Interface mutations in a minibinder against a Bradymonadaceae core-binding (CB) domain-containing protein

The binder covers a helical face and an adjoining strand of its target, a core-binding (CB) domain-containing protein from Bradymonadaceae. Lysines and arginines border a patch of uncharged side chains on this surface, which the 94-residue minibinder meets with its strands and loops. All structures and effects on binding described here come from computation, not from measurement.

Target sequence: MAKENERTLAFTWYREEDYERLLDVSQEQEGLKDNYKEWLADARQAFLKYKRLGFEPTRVYLDVEEYVAWCDRRERPVNHKSREMFKEIKRQEFYRNLDKD

Starting binder sequence: MTEEEKEKLKEELKEALEEKFNVKAEVEVFDDEEEPDVKSIYIVLNGKLEMYAFIEKGEFELAIELDGENVLVDDPEEQEKMIKEKLEELLAEQ

Predicted starting complex, target first:
Amino acid sequence: MAKENERTLAFTWYREEDYERLLDVSQEQEGLKDNYKEWLADARQAFLKYKRLGFEPTRVYLDVEEYVAWCDRRERPVNHKSREMFKEIKRQEFYRNLDKD
Amino acid sequence: MTEEEKEKLKEELKEALEEKFNVKAEVEVFDDEEEPDVKSIYIVLNGKLEMYAFIEKGEFELAIELDGENVLVDDPEEQEKMIKEKLEELLAEQ
């Protein structure tokens, strides 16, 4: 049904190895948890919260090496602001792909 | 999980929580297609204490909201202590 896409929410997500790499490469620790376990707990709770509300949260996995390469191409620091920009780009890419079959 | 499996887990958790803490419990179980080995559980005790639980590879992780922040508790003894403390706090607010 076309209605399914209206409830789909992109949740940017890390696999453990990517999050560990993220912690290693980041120039600023703002917005980062101390470890993957803590990050995962927060992410799972938020994901479940929206599921309870009737949305269809869907994971958009971030490739941290892709993120670092993106920062390099843009001559941007690997910091909190760059991370949030990259996450939004990946979320918007996900939503655009949903409108395609 | 089949609906029958979810209902069984829901009933088992409800009974365990009600017996252990002498409370009325509401339990909901959710599937996650992308994390099929994880069981996601929403719990409300006495209509006031909300908790989120996750079972992965037989291990139970409990997230309790404290002052707007989530606290992850995976040690069973710490889980029990925090639940009892939070229930006592909520009773004192009446």

Each mutant is made from the template, the best design up to that point, which is initially the starting binder. All mutations are in the binder.

(1) Glu61 to Trp and Ala63 to Leu both lie in strand 4. Glu61 only grazes target Lys37 and Arg44, and Ala63 has no stable contact. If both mutations are made, binding is predicted to be far better. Trp61 rests against target Lys37 and Leu63 against target Ala41 and Gln45, while binder Glu34 gains a hydrogen bond to target Tyr61. The larger nonpolar side chains probably fill space between sheet and helix. This mutant becomes the template.

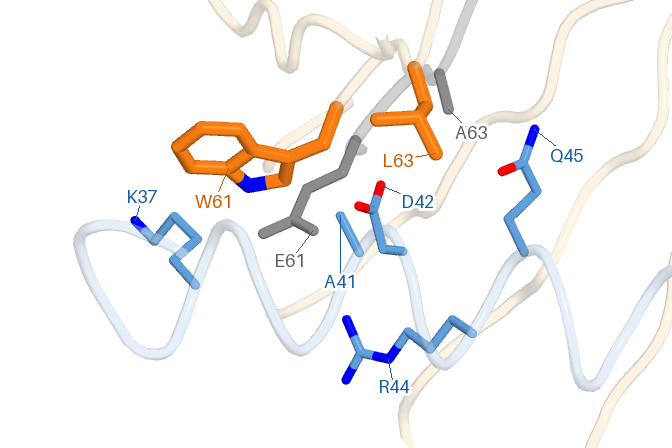
Glu61 to Trp and Ala63 to Leu beside target Lys37, Ala41, Asp42, Arg44 and Gln45, with old side chains gray, new ones orange and target residues blue. Each close-up shows one of several predicted models, with close polar atoms joined by dashes; the text follows the consensus of the predictions, so the two can differ.

(2) Ser40 to Glu in strand 2 is paired with Leu72 to Ser in strand 5. Ser40 touches target Leu48, and Leu72 lies against target Lys37 and Ala41. Relative to the template, this mutant is expected to bind worse. Glu40 keeps its contact and adds a salt bridge to target Lys51, but Ser72 scarcely reaches target Ala41. Lost packing may outweigh the new charge pair, although the two effects are not separated.

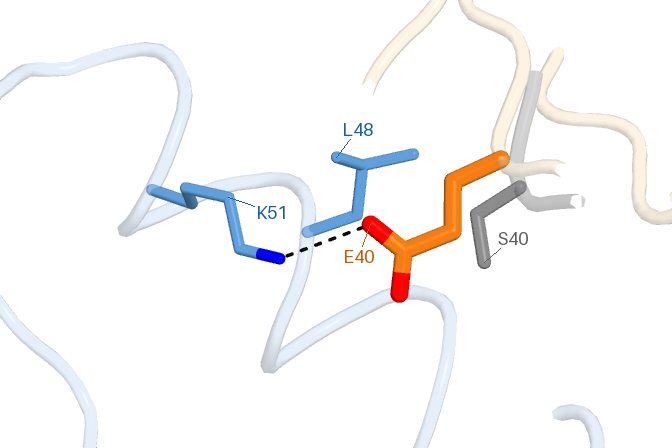
Ser40 to Glu, with target Leu48 and Lys51.

(3) Glu56 to Pro in strand 3 accompanies Leu72 to Ala. Glu56 forms a salt bridge with target Arg44, and Leu72 contacts target Lys37 and Ala41. The mutant is predicted to bind much less strongly than the template. Pro56 makes no lasting contact, and Ala72 only brushes target Ala41. Either loss could contribute, and proline, which lacks a backbone amide hydrogen, may also disturb the strand.

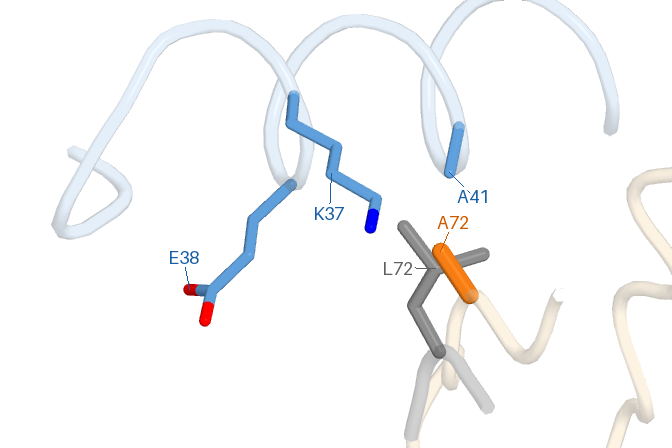
Leu72 to Ala, with target Lys37, Glu38 and Ala41.

(4) Ser40 to Thr and Tyr42 to Ala alter strand 2. Ser40 contacts target Leu48, while Tyr42 lies against target Arg52 and hydrogen bonds to it. The expected effect on affinity is detrimental. Both new residues touch the same partners, but the tyrosine hydrogen bond disappears, as does that from the backbone of binder Asp31 to target Lys51. A new salt bridge from binder Glu50 to target Arg52 apparently does not compensate.

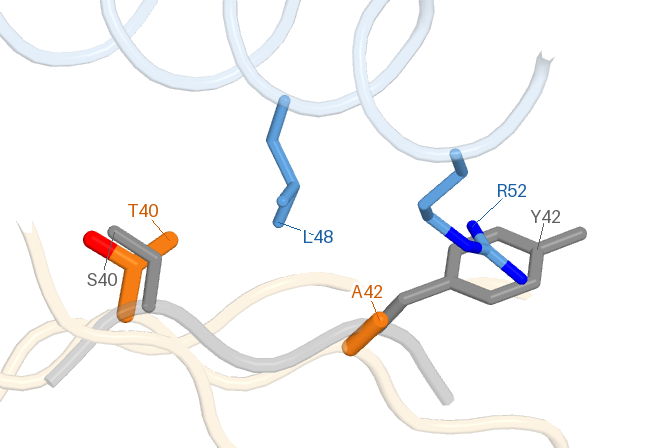
Ser40 to Thr and Tyr42 to Ala, with target Leu48 and Arg52.

(5) Glu34 to Leu replaces the loop residue that hydrogen bonds to target Tyr61. With this mutation, binding is predicted to be poorer. Leu34 leans on target Arg59, but its side chain cannot form a hydrogen bond. An acid probably suits this polar, positively charged edge better.

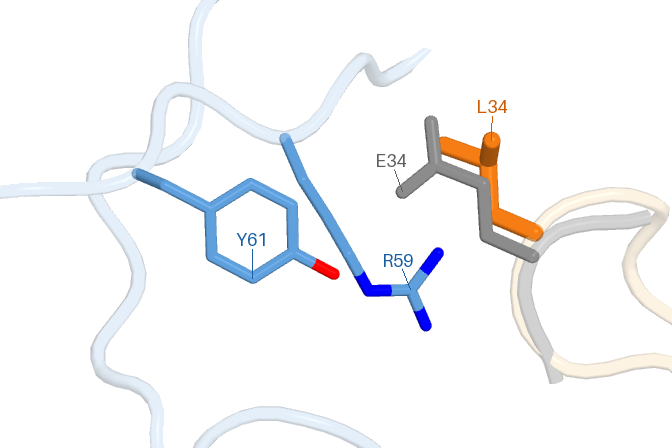
Glu34 to Leu, with target Arg59 and Tyr61.

(6) Glu34 to Leu is now combined with Glu35 to Ile. Glu34 bonds to target Tyr61, and its loop neighbor Glu35 forms salt bridges with target Arg44 and Arg59. Compared with the template, the mutant is expected to bind far worse. It cannot be placed reliably on the target. The drop exceeds that for Leu34 alone, suggesting an added cost from removing the Glu35 salt bridges.

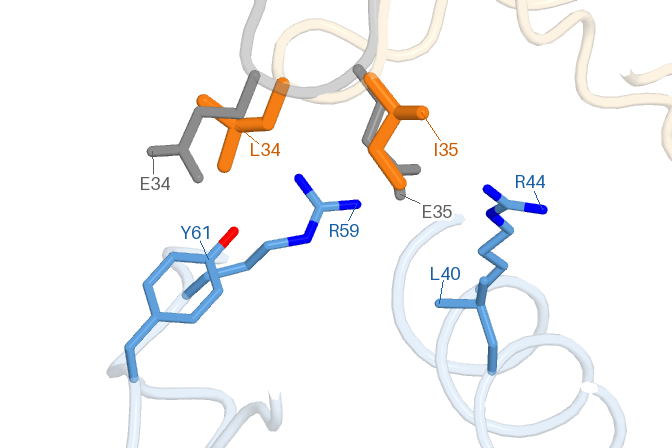
Glu34 to Leu and Glu35 to Ile, with target Leu40, Arg44, Arg59 and Tyr61.

(7) Phe30 to Asp in strand 1 is made with Leu72 to Asp. Phe30 covers target Leu48 and Arg52, and Leu72 meets target Lys37 and Ala41. Predicted binding is much weaker than for the template. No dependable binding arrangement emerges. Short, charged side chains are plausibly poor substitutes at these packing sites, but the share of each is unknown.

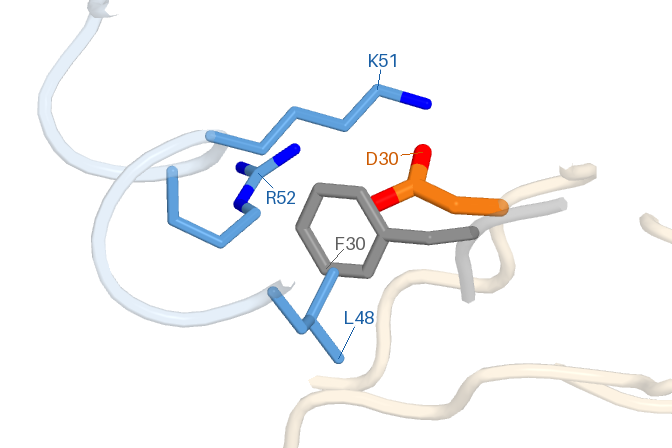
Phe30 to Asp, with target Leu48, Lys51 and Arg52.

(8) Val38 to Thr changes a loop residue that rests on target Arg44. No appreciable effect on affinity is expected. Thr38, similar in shape to valine, hydrogen bonds to the same arginine, apparently an even trade for the nonpolar contact. The template keeps Val38.

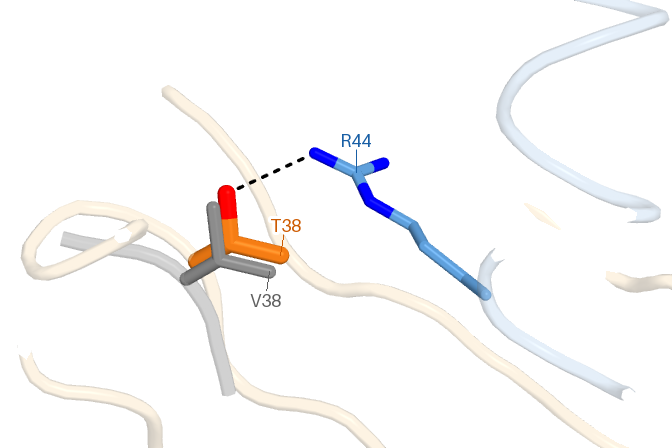
Val38 to Thr, with target Arg44.

(9) Leu63 to Gly concerns the strand 4 side chain facing target Ala41 and Gln45. If it is made, binding is expected to be far poorer. Gly63 has only marginal contact with target Gln45, and binder Glu34 loses its bond to target Tyr61. This supports a space-filling role for leucine, though glycine may also loosen the strand.

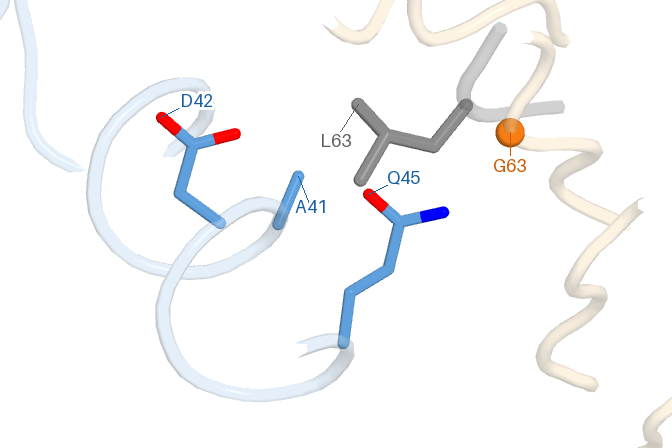
Leu63 to Gly, with target Ala41, Asp42 and Gln45.

(10) Phe54 to Leu replaces a strand 3 ring seated on target Ala41 and Arg44. Relative to the template, this mutant is predicted to bind far worse. Its position on the target becomes uncertain. Since leucine is also nonpolar, the size and flat face of the ring seem to matter.

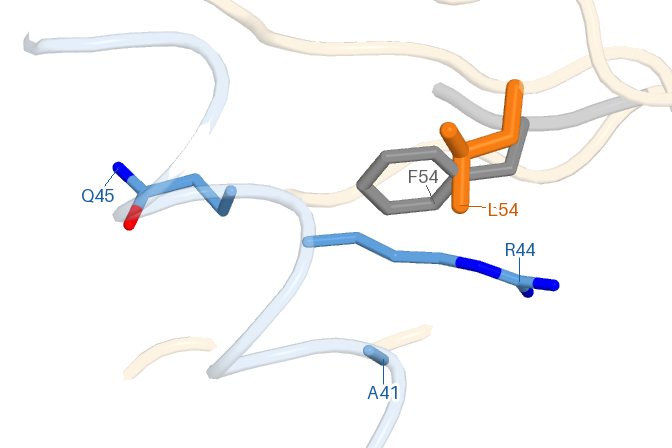
Phe54 to Leu, with target Ala41, Arg44 and Gln45.

(11) Glu35 to Leu and Glu56 to Leu are made together. Both glutamates pair with target Arg44, and Glu35 also pairs with target Arg59. The mutant is computed to bind much less strongly than the template. No well-defined complex results, probably because the leucines leave these arginines short of acidic partners.

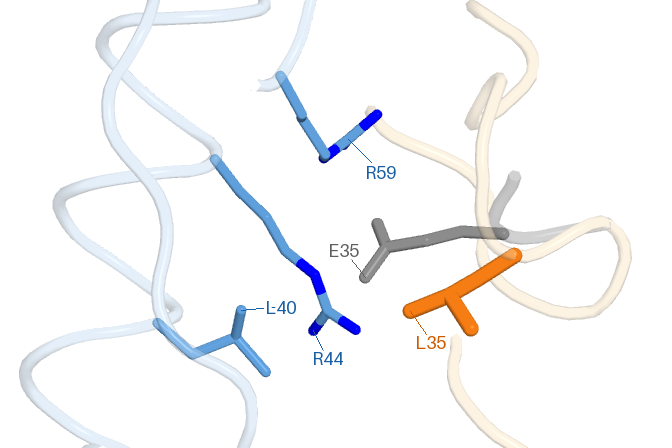
Glu35 to Leu, overlaid on the earlier design's pose, with target Leu40, Arg44 and Arg59.

(12) Asp32 to Tyr accompanies Leu72 to Val. The loop residue Asp32 forms a salt bridge with target Arg59, and Leu72 touches target Lys37 and Ala41. The predicted effect on affinity is unfavorable. Tyr32 lies against target Phe47 and Lys51 and hydrogen bonds to the backbone of target Leu48, whereas Val72 only skims the helix. Binder Asp31, Glu34 and Asn70 lose hydrogen bonds to the target. The tyrosine contacts seem insufficient to repay these losses and the missing salt bridge.

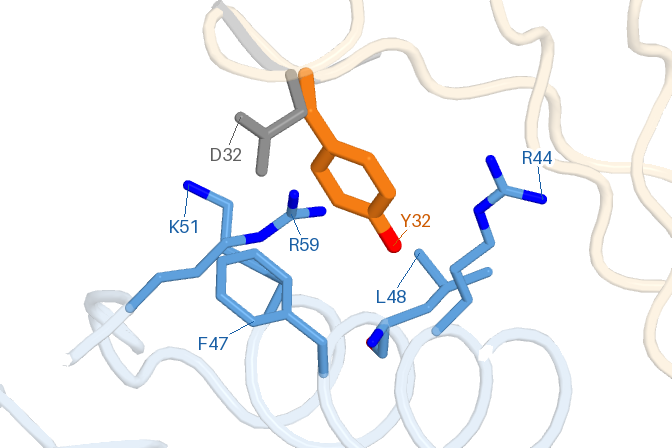
Asp32 to Tyr, with target Arg44, Phe47, Leu48, Lys51 and Arg59.

(13) Phe54 to Val again changes the ring over target Ala41 and Arg44. With valine here, binding is expected to be poorer. Val54 hardly reaches target Arg44, which binder Tyr52 now contacts, consistent with a need for the ring. The contacts do not establish why valine costs less than leucine.

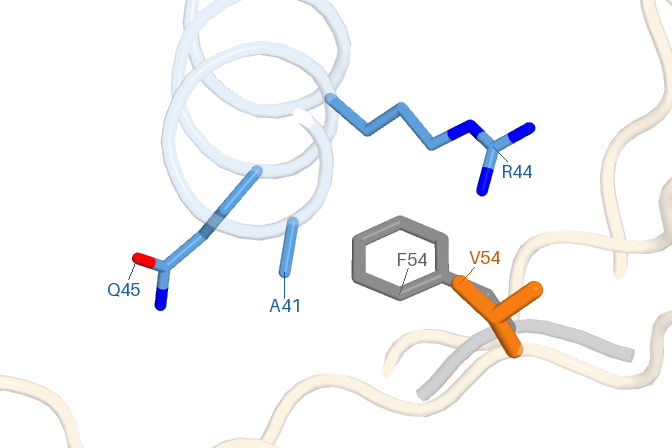
Phe54 to Val, with target Ala41, Arg44 and Gln45.

(14) Leu72 to Glu changes only the residue lying on target Lys37 and Ala41. Compared with the template, the mutant is computed to bind far worse. Glu72 makes just glancing contact with target Lys37, Glu38 and Ala41, and binder Glu34 loses its bond to target Tyr61. Reduced packing is a likely cause, perhaps with repulsion from target Glu38.

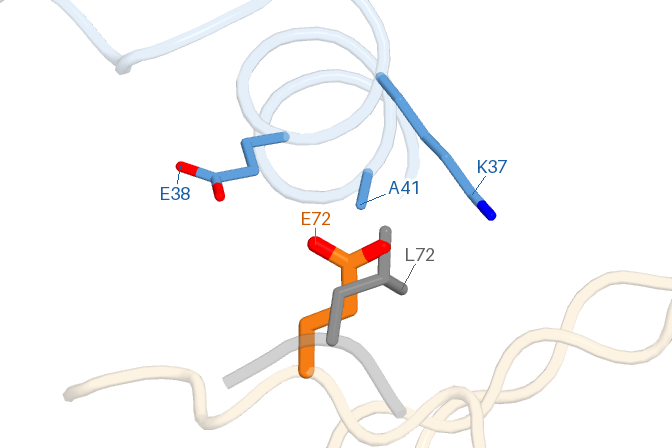
Leu72 to Glu, with target Lys37, Glu38 and Ala41.

(15) Asn70 to Met replaces a strand 5 residue that hydrogen bonds to target Asp42 and Gln45. The mutant is predicted to bind much more strongly than the template. Met70 settles against target Gln45, and binder Glu34, Tyr52 and Phe54 gain packing with target Arg59, Lys49 and Gln45, respectively. The flexible nonpolar chain may give a closer fit, worth more than hydrogen bonds for which water competes. This mutant becomes the template.

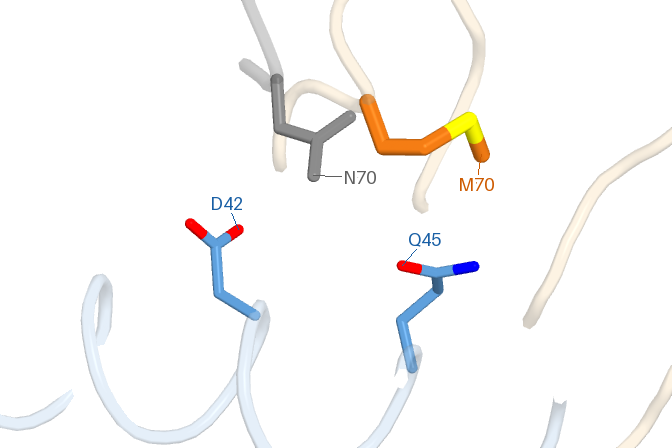
Asn70 to Met, with target Asp42 and Gln45.

(16) Glu35 to Arg is paired with Tyr52 to His in strand 3. Glu35 bridges target Arg44 and Arg59, while Tyr52 spans target Gln45, Leu48, Lys49 and Arg52, hydrogen bonding to the last. The expected effect on affinity is strongly detrimental. The binder has no reliable placement. Arg35 may be repelled by the target arginines, and the smaller His52 may cover less of the helix.

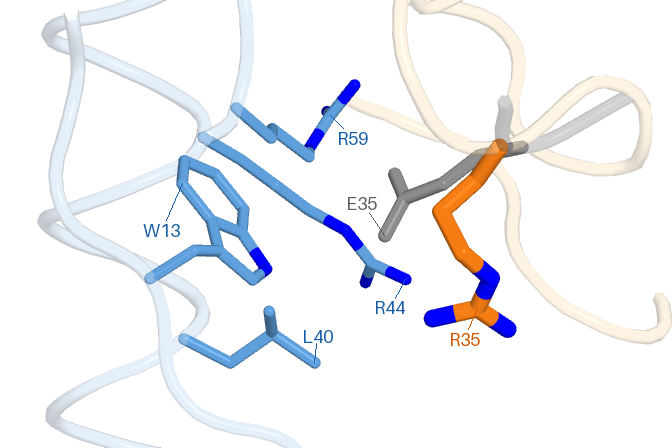
Glu35 to Arg, overlaid on the earlier design's pose, with target Trp13, Leu40, Arg44 and Arg59.

(17) Glu35 to Asp shortens the acid that pairs with target Arg44 and Arg59 by one methylene group. If this mutation is made, binding is expected to be poorer. Asp35 holds no persistent contact, and binder Glu34 no longer rests on target Arg59. The position appears to need reach as well as negative charge.

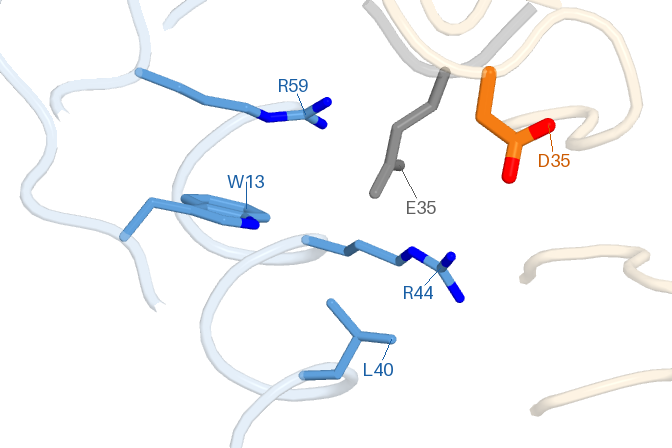
Glu35 to Asp, with target Trp13, Leu40, Arg44 and Arg59.

(18) Phe30 to Tyr is made with Leu72 to His. Phe30 contacts target Leu48 and Arg52, and Leu72 contacts target Lys37 and Ala41. Relative to the template, this mutant is predicted to bind better. Both new residues keep those contacts, and His72 also lies against target Glu38 and hydrogen bonds to it. Adding a polar bond without giving up packing may explain the gain, although neither mutation is tested alone. Both are retained.

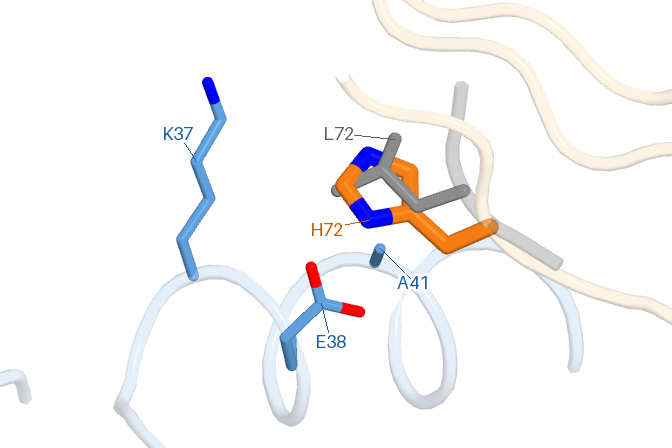
Leu72 to His, with target Lys37, Glu38 and Ala41.

Mutant 18 is the best design overall, with a confidently modeled interface and far better predicted binding than the starting binder. It carries Phe30 to Tyr, Glu61 to Trp, Ala63 to Leu, Asn70 to Met and Leu72 to His.

Final binder sequence: MTEEEKEKLKEELKEALEEKFNVKAEVEVYDDEEEPDVKSIYIVLNGKLEMYAFIEKGEFWLLIELDGEMVHVDDPEEQEKMIKEKLEELLAEQ

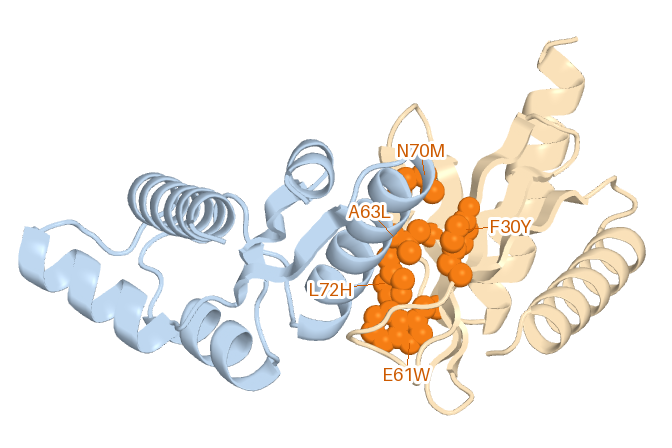
The whole final complex, with the target pale blue, the binder pale orange and side chains that differ from the start as orange spheres.

The predictions favor large nonpolar side chains over the target helix around Ala41 and Gln45. On the binder, these are an aromatic ring at position 54, leucine at 63 and methionine at 70, along with tryptophan at 61, whose separate contribution is untested. Binder position 72 suits a side chain that stays packed against the helix, such as leucine or histidine. Aromatic residues at binder positions 30, 42 and 52 cover the region of target Leu48 and Arg52, though the evidence for them comes from double mutants.

Around target Arg44, Arg59 and Tyr61, the predictions favor acids, most clearly binder Glu35 and Glu34, with less direct support for Asp32 and Glu56. They disfavor shortening Glu35, removing charge from this acidic group, reducing the side chains at binder positions 54 and 63, and placing an acid at 72. Every double mutant with a smaller residue at 72 is also predicted to bind worse, even when it gains contacts elsewhere.